Side-chain swaps in a nanobody against a DUF1579 protein

The target was a DUF1579 domain-containing protein, possibly just one domain of it. The site was a stretch of strands and adjoining loops, rich in methionine, aromatic residues and glycine.

Target sequence: MRATHLELGFERAWNETLDRLTAHVLQTPAICPGAIPHAPEHGWLHRMIGSWTFEGECMGPDGQVMHSSGTERVTSLGGFWVVGENEGEMPGGGHARWTIALGYDARAQRFRGNFIGSMMPHMFVYEGTLSEDGRSLLLDTTGPAMSGEGTARYRDIVTLEDDDTRLIASEVEGPDGAMARFMTARYRRVA

The starting binder was a 123-residue nanobody: QVQLQESGGGLVQAGDSLRLSCAASGRTFSDYSYGWFRQAPGKEREFVAASLFSDYYADSVKGRFTISRNNAKNTVYLQMNSLKPEDTAVYYCVAYTVTYGPGGGMLVKPNYWGQGTQVTVSS

Co-folded model of the target and the binder:
Amino acid sequence: MRATHLELGFERAWNETLDRLTAHVLQTPAICPGAIPHAPEHGWLHRMIGSWTFEGECMGPDGQVMHSSGTERVTSLGGFWVVGENEGEMPGGGHARWTIALGYDARAQRFRGNFIGSMMPHMFVYEGTLSEDGRSLLLDTTGPAMSGEGTARYRDIVTLEDDDTRLIASEVEGPDGAMARFMTARYRRVA
Amino acid sequence: QVQLQESGGGLVQAGDSLRLSCAASGRTFSDYSYGWFRQAPGKEREFVAASLFSDYYADSVKGRFTISRNNAKNTVYLQMNSLKPEDTAVYYCVAYTVTYGPGGGMLVKPNYWGQGTQVTVSS
């Protein structure tokens, strides 16, 4: 126990200083010697932070559209990563949950991350880059092929349309090696 | 890795009913979703019905055709009522591979096909 009548004023002042330093640190790169600085790409990812609703579409049998919907909560992990926790209804019914983690490794100059979900045991491991105009994050990965055997290349394209709207398109490698879109989703920020 | 064998086709009159069966063998029946396509002479193969999480039908057969299954018999059915001459075709059973991509998107592909069964509807 360290508090005395003379020290109570110092403790309040110290706590207010810590609060201001905390707010400053969240908005600027670390200034400590040896600390890893944040890159602009971490700022790009931070635009995803918040709560979202989404509506998705994918192509079903012979041109019929299947719908999905749900919510996402995105939080920061140390300013280097964002972690999205999702919950939703799959096309045709059925509830699912999934987690996406995205970060940027400045030494490798690559976005990195993963996707895991309750609907399958495969972990998608991402490597990605920003599009030339900086609006989209192109995330490459591999996973189970549509043939039911072997693996195929996949790409998720995350586009920040504005502060309150995010688009996702998913593509998969076809038999000729060309990428084909199979899913789109629109995320809208909640309040 | 699933083999499909259709049966139940034949010659019927307009307005009649017919039930097609599709026996699945090889892998576990429950590993796949199933559907039906058809191909009339001189035309491209067209979608008829699919049973995924929900049942899906082509507009031309809605209300007349019903897809169903018997898991104990590893068999998929297509009940066809109020048949029309336009329903004349070879009917194919398909097994869909369902795969999930990153981002949670579902991929549905008709990977395995039966040999087909002829349905002919006379006027």
């Amino acid at each position: 126990m360290r508090a005395t009548h003379l020290e109570l004023g110092f403790e309040r002042a110290w706590n207010e200083t810590l609060d201001r330093l905390t707010a400053h640190v969240l908005q600027t790169p670390a200034i400590c010697p040896g600390a890893i600085p944040h890159a602009p790409e971490h700022g790009w990812l931070h635009r995803m932070i918040g709560s979202w609703t989404f509506e998705g579409e994918c192509m079903g049998p012979d041109g019929q559209v299947m719908h999905s919907s749900g919510t996402e909560r995105v939080t920061s992990l140390g300013g280097f990563w964002v972690v999205g926790e999702n919950e939703g209804e799959m096309p045709g019914g059925g509830h699912a949950r999934w987690t996406i983690a995205l970060g940027y490794d400045a030494r490798a100059q690559r976005f990195r991350g993963n996707f895991i979900g309750s609907m399958m045991p495969h972990m998608f491991v991402y490597e990605g880059t920003l599009s030339e105009d900086g609006r989209s994050l192109l995330l490459d990965t591999t996973g189970p092929a549509m043939s039911g055997e072997g693996t195929a290349r996949y790409r998720d394209i995350v586009t920040l349309e504005d502060d309150d709207t995010r688009l996702i398109a998913s593509e998969v490698e076809g038999p000729d090696g060309a990428m084909a879109r199979f899913m789109t989703a629109r995320y809208r920020r909640v309040a | 890795q699933v083999q499909l064998q259709e049966s139940g086709g034949g010659l019927v009159q307009a307005g009649d009913s017919l039930r097609l069966s599709c026996a699945a063998s090889g892998r576990t029946f429950s590993d796949y979703s199933y559907g039906w396509f058809r191909q009339a002479p001189g035309k491209e193969r067209e979608f008829v019905a699919a049973s995924l999480f929900s049942d899906y039908y082509a507009d031309s057969v809605k209300g007349r055709f019903t897809i169903s299954r018997n898991n104990a018999k590893n068999t998929v059915y297509l009940q066809m009522n109020s048949l029309k001459p336009e329903d004349t075709a070879v009917y194919y059973c398909v097994a869909y591979t369902v795969t999930y991509g990153p981002g949670g998107g579902m991929l549905v592909k008709p990977n395995y096909w039966g040999q087909g069964t002829q349905v002919t509807v006379s006027s």

Residues are numbered sequentially along each chain, without an antibody numbering scheme. All structures were predicted, and each effect came from comparing modelled interfaces, with nothing measured. A script chose the swaps and applied them to the running best.

Step 1 combined Y96P and G105Y in the binder's CDR3. Y96 had rested against target P61, while G105 had only grazed target F182 and M183. The predicted effect was strongly affinity-reducing. The variant had no reliable pose, so its contacts could not be read. Proline removes the aromatic ring and constrains the backbone, and tyrosine needs far more room than glycine, so either swap could have been responsible. The starting design remained the running best.

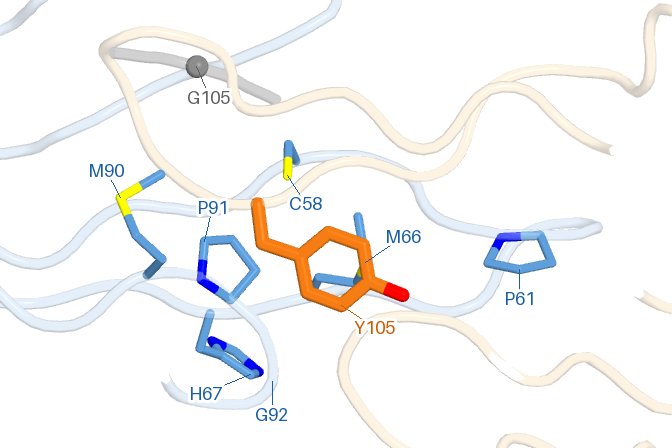
G105Y near target P61, M66, M90 and P91, with the variant laid onto the earlier pose, the old side chain in gray, the new one in orange and target residues in blue. In every panel, a dashed line is a polar contact in that particular model; some don't hold up in repeat predictions, and the text doesn't count them.

Step 2 was A58E, at a CDR2 position with no lasting contact with the target. The variant was predicted to bind about equally well. The glutamate found no steady partner either, although binder S54 picked up a backbone-to-backbone hydrogen bond with target G92. A charge left in solvent would be expected to matter little. The swap was not kept.

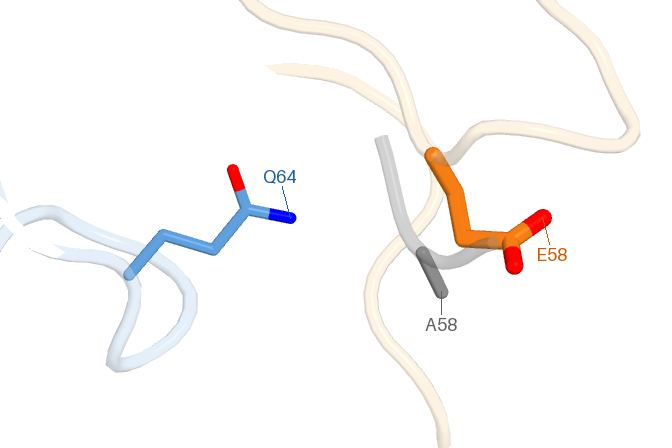
A58E shown with target Q64.

Step 3 paired F53V in CDR2 with L107A in CDR3. F53 had brushed the target's P91, G92 and G93, and L107 had packed against its M146, Y154 and F182. With these swaps, the modelled interaction was favoured. The pose shifted, V53 met target M119, and A107 kept M146 and F182 while giving up Y154. Binder S54 gained a hydrogen bond to the backbone of target G93, and binder P102 left target F124 and Y126. Smaller side chains may have let the loops settle more comfortably, but neither swap could be credited alone. Both entered the running best.

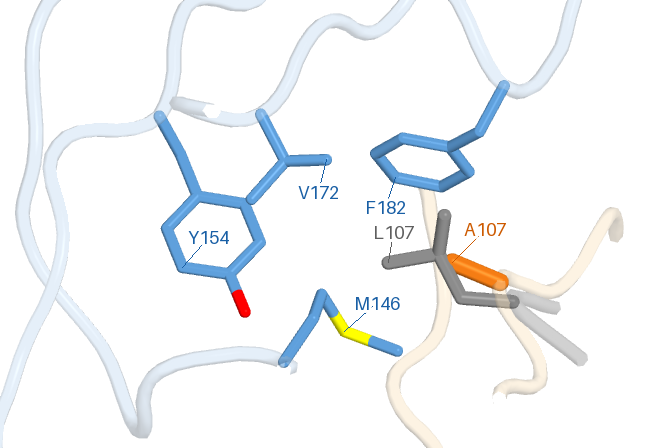
L107A shown with target M146, Y154, V172 and F182.

Step 4 was V108I in CDR3, where the valine had lain against target P61. The swap was predicted to be affinity-enhancing. Isoleucine held P61 and also reached target G60. Elsewhere, binder V53 gained target M90 and G94, while the hydrogen bonds from binder S54 and Y56 to the target's G93 and P91 backbone were lost. One extra carbon probably improved the fit against the nonpolar surface around P61. V108I was carried forward.

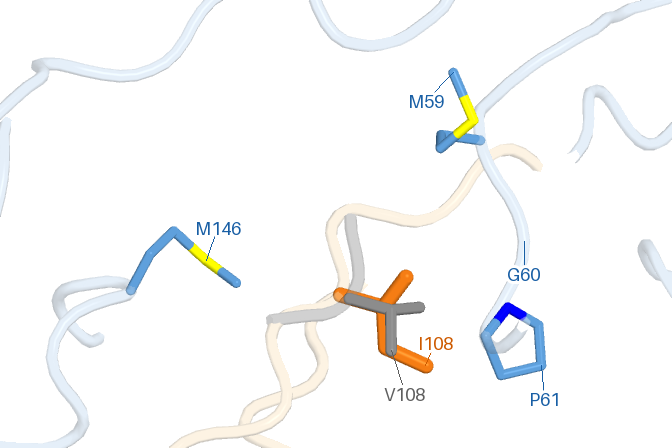
V108I shown with target M59, G60, P61 and M146.

Step 5 changed two CDR2 neighbours, S54H and D55K. S54 had sat against target G93, and D55 had made only slight contact with target G92. The variant was predicted to bind much worse. Neither new residue held on to the target, the pose moved, and binder V53 lost target M90 and M119. The histidine ring or the charge reversal may have unsettled this loop, but the two could not be separated. Both were discarded.

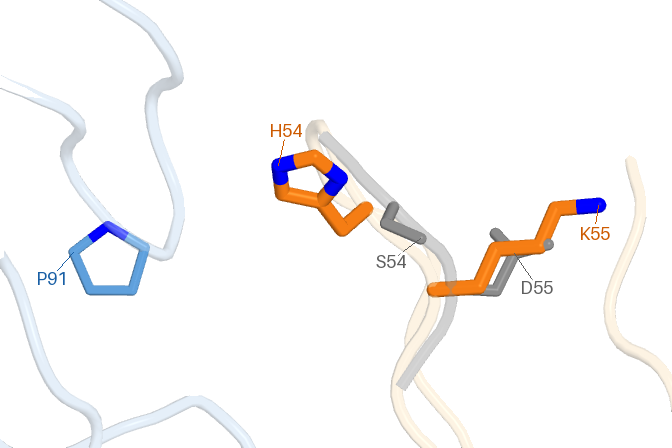
S54H and D55K near target P91, with the old binder laid onto the new pose.

Step 6 was Y100G in CDR3. The tyrosine had packed against a cluster of target methionines, M90, M119 and M120. The modelled interaction was strongly disfavoured. Glycine made only glancing contact with target F124, Y154 and F182, and binder V53 lost M90, G94 and M119 on the target. Flexible, sulfur-containing methionines pack well around aromatic rings, so the swap probably removed an anchor while also loosening the loop. Y100 stayed.

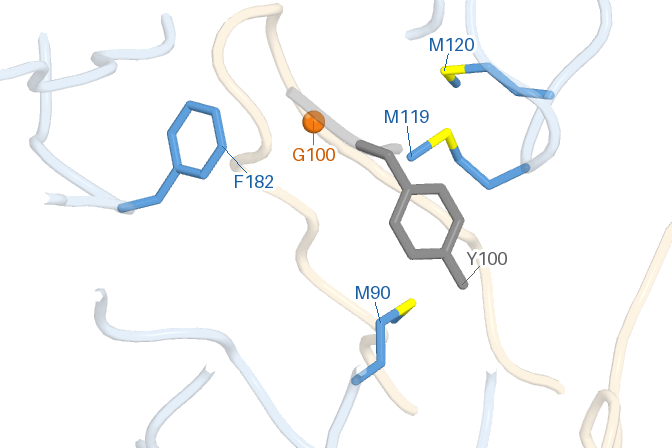
Y100G shown with target M90, M119, M120 and F182.

Step 7 was Y96A in CDR3. The tyrosine had both packed on target P61 and hydrogen-bonded to its backbone. The prediction was a large loss of affinity. Alanine made no steady contact, and in the shifted pose binder A50 and L52 also lost P61, although framework F37 moved onto it. Aromatic rings stack well on proline, and Y96 probably held that target loop in position against its neighbours. Losing this ring might also have been enough to explain step 1. The running best was unchanged.

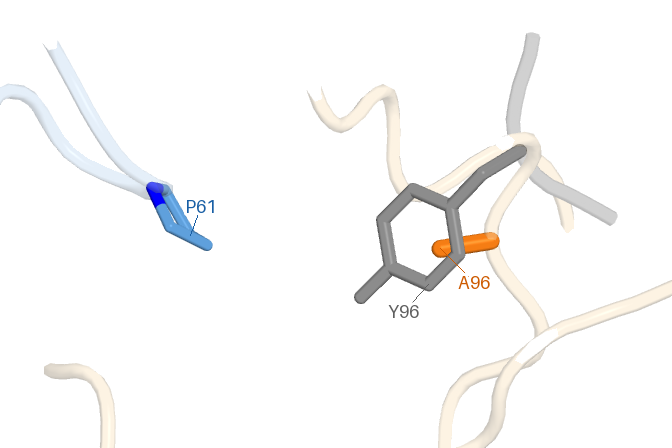
Y96A shown with target P61.

Step 8 combined V53M in CDR2 with G104H in CDR3. V53 had packed on target M90, G94 and M119, while G104 had lightly touched target F54, S68, M90, P91 and W98. The modelled variant bound far less well. Histidine packed on target F54, W98 and M183 and hydrogen-bonded to Y187, but the pose moved. M53 touched only target G93 and G94, and binder Y56 lost target D62. Making room for one or both larger side chains apparently cost more than the new contacts returned. Neither was kept.

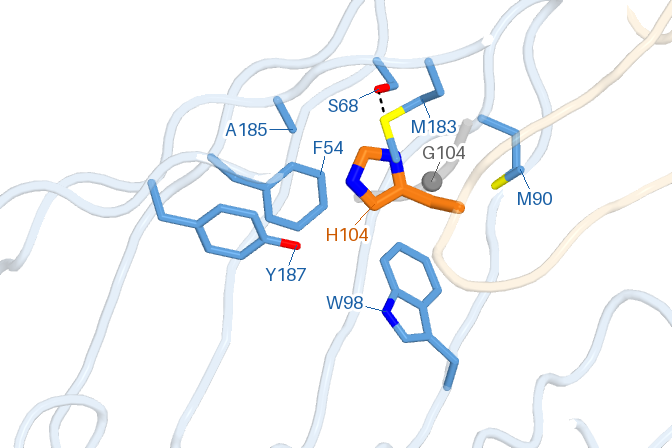
G104H shown with target F54, S68, M90, W98, M183 and Y187.

Step 9 replaced two CDR3 glycines, with G101Y and G104D. G101 had just reached target F115, and G104 had the same light contacts as before. The interaction was predicted to be disfavoured. Y101 packed widely, including on target F124, Y154 and F182, and hydrogen-bonded to target D156. D104 packed on target F54 and hydrogen-bonded to S68. However, the pose shifted, and binder V53 came off target M90 and M119. The loss of glycine flexibility or the cost of partly burying a charge may have outweighed the gains. The pair was dropped.

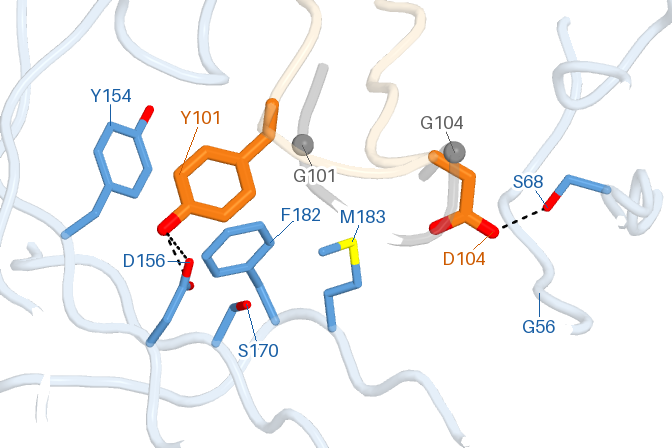
G101Y and G104D shown with target S68, Y154, D156, F182 and M183.

Step 10 was K109N in CDR3, where the lysine had leaned on target M146. The swap was computed to enhance affinity. Asparagine kept that packing and added a hydrogen bond to the M146 backbone. The backbone of binder P102 bonded to target W98 and Y187, while binder G103 gave up its bond to Y187. Binder V53 lost target M119, and I108 lost target G60. A short, neutral amide probably suited the exposed backbone at M146 better than a long, charged chain. K109N joined the running best.

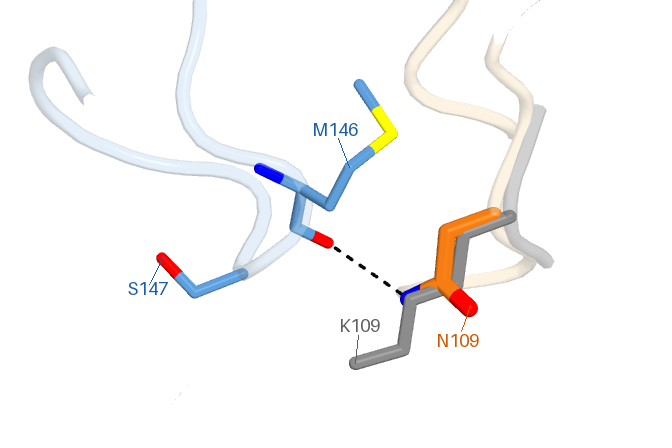
K109N shown with target M146 and S147.

Step 11 was S54D in CDR2. The serine had packed on target G93 and shared a backbone-to-backbone hydrogen bond with it. Predicted binding was much weaker. Aspartate still touched G93, but the backbone bond moved to target G92 and the pose shifted. Binder V53 lost target M90, Y56 lost target P61, and Y32 lost its hydrogen bond to target G148. A carboxylate held close to a glycine loop lined with backbone carbonyls may have been poorly accommodated. The swap was rejected.

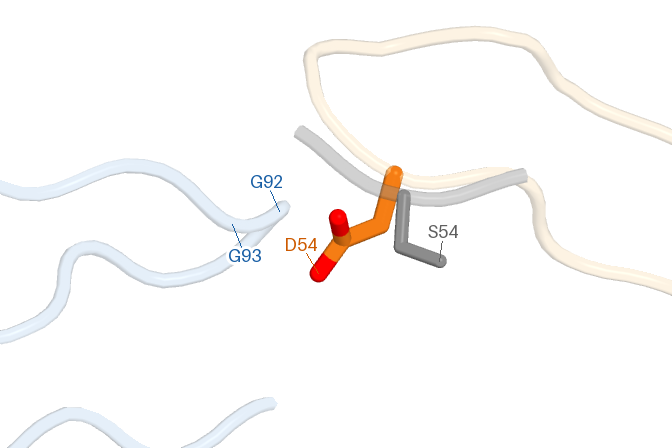
S54D near target G92 and G93, with the old binder laid onto the new pose.

Step 12 joined Y56H in CDR2 with Y112P in CDR3. Y56 had packed on target P61, D62, M66 and G92 and hydrogen-bonded to D62. Y112 had skimmed target S147, G148 and E149. The modelled interaction was heavily disfavoured. H56 kept only M66 and G92, P112 made no steady contact, and binder N111 lost target G148. Histidine was probably too short to bridge the two target loops, and proline may have distorted the base of CDR3, though their shares were unknown. Both tyrosines stayed.

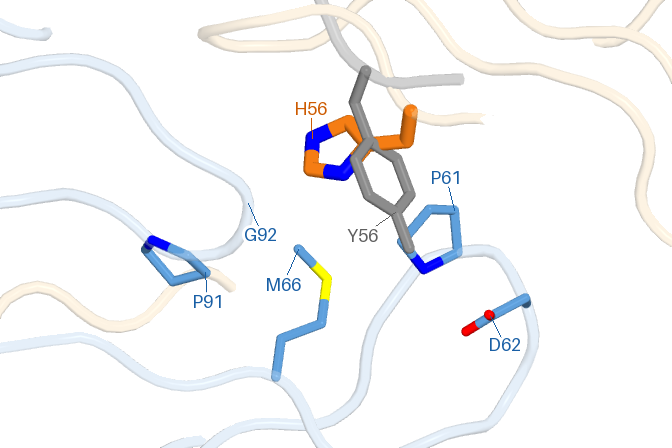
Y56H shown with target P61, D62, M66, P91 and G92.

Step 13 was S54Q, replacing the CDR2 serine that lay against target G93 and bonded to its backbone. The swap was predicted to be roughly affinity-neutral. Glutamine kept the packing without the hydrogen bond, and binder I108 regained target G60. That bond therefore seemed dispensable, and size alone was unlikely to explain the earlier results here. A flexible, uncharged side chain appeared to be tolerated. The running best kept its serine.

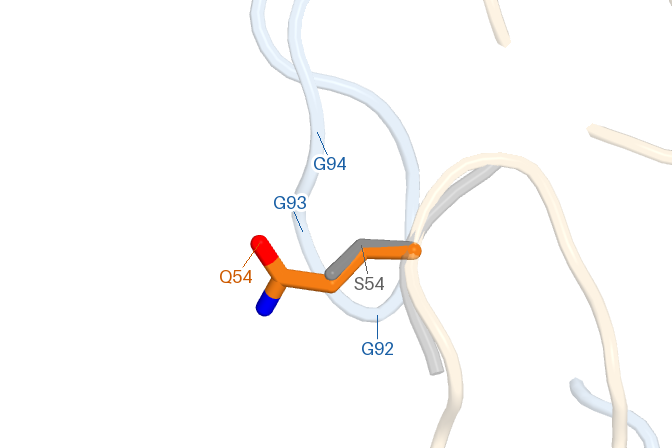
S54Q shown with target G92, G93 and G94.

Step 14 was L52F in CDR2, where the leucine had packed against target P61. The variant was expected to bind much worse. Phenylalanine still touched P61, but the pose changed, taking binder V53 off target M90 and G94 and breaking the bond from binder Y32 to target G148. With several binder side chains already surrounding P61, there was probably no room for another rigid ring. L52 was retained.

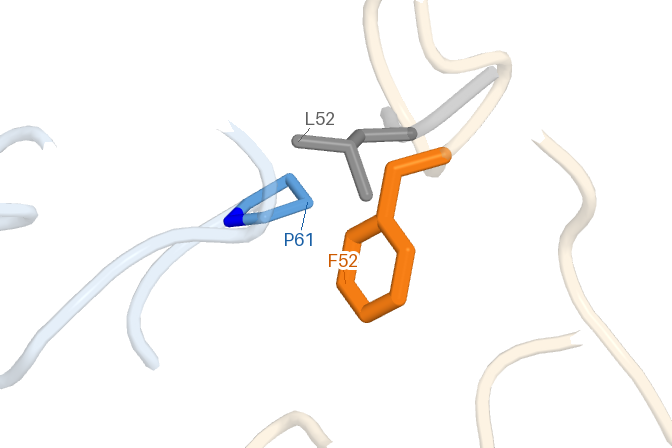
L52F near target P61, with the old binder laid onto the new pose.

Step 15 was G104A in CDR3. The glycine had sat in faint contact with target S68, M90, P91, W98 and M183. The interaction was predicted to be strongly disfavoured. Alanine packed on M90 and W98, but the pose shifted, and binder Y32, V53 and S54 lost contacts with target G148, M90 and G93, respectively. Since one methyl group was enough, the position probably needed glycine's small size or backbone freedom. That agreed with steps 8 and 9, although the contacts did not explain why step 9 suffered less. The swap was not kept.

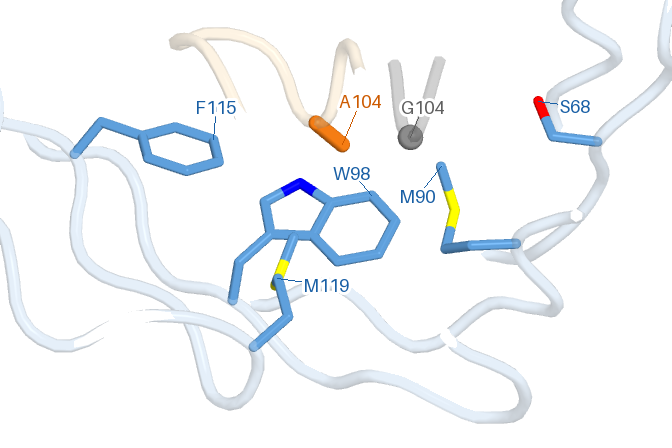
G104A shown with target S68, M90, W98, F115 and M119.

The overall best was the design from step 10, carrying F53V, L107A, V108I and K109N. Its modelled interface was confident, and it was predicted to bind far better than the starting design.

Final sequence: QVQLQESGGGLVQAGDSLRLSCAASGRTFSDYSYGWFRQAPGKEREFVAASLVSDYYADSVKGRFTISRNNAKNTVYLQMNSLKPEDTAVYYCVAYTVTYGPGGGMAINPNYWGQGTQVTVSS

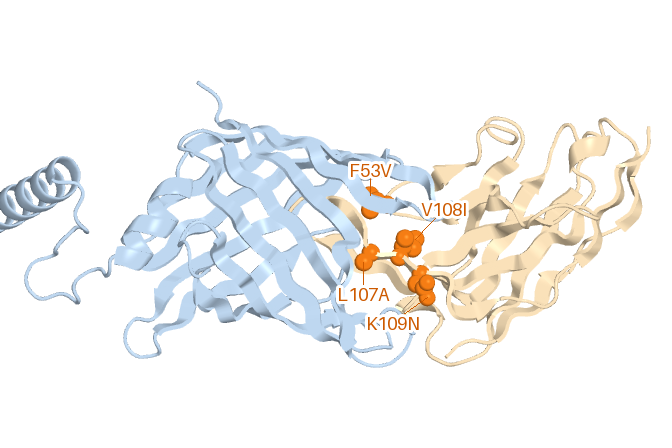
The final complex, with the target in pale blue, the binder in pale orange and the side chains that differ from the start as orange spheres.

Taken together, the predictions favoured a binder that enclosed target P61 in closely fitted, largely nonpolar side chains. These were binder F47, A50, L52, Y56, Y96 and I108, with tyrosine at 96, isoleucine over valine at 108 and leucine over phenylalanine at 52. The target's M90, M119 and M120 were well served by the ring of binder Y100, with V53 alongside. At target M146, the predictions preferred a neutral amide at binder 109 that could bond to the backbone. The smaller V53 and A107 were supported only as a pair.

The predictions also favoured keeping the glycine-rich CDR3 tip slim, especially at binder 104. In the final model, the backbone of binder P102 and G103 bonded to target W98, Y187 and S68. Binder 54 accepted serine or glutamine beside target G93. The changes to avoid were removing the ring at 96 or 100, placing aspartate at 54, and enlarging 52 or 104. New contacts from a bigger side chain did not pay off in these models when they came with a shifted pose that pulled binder residue 53 away from target M90.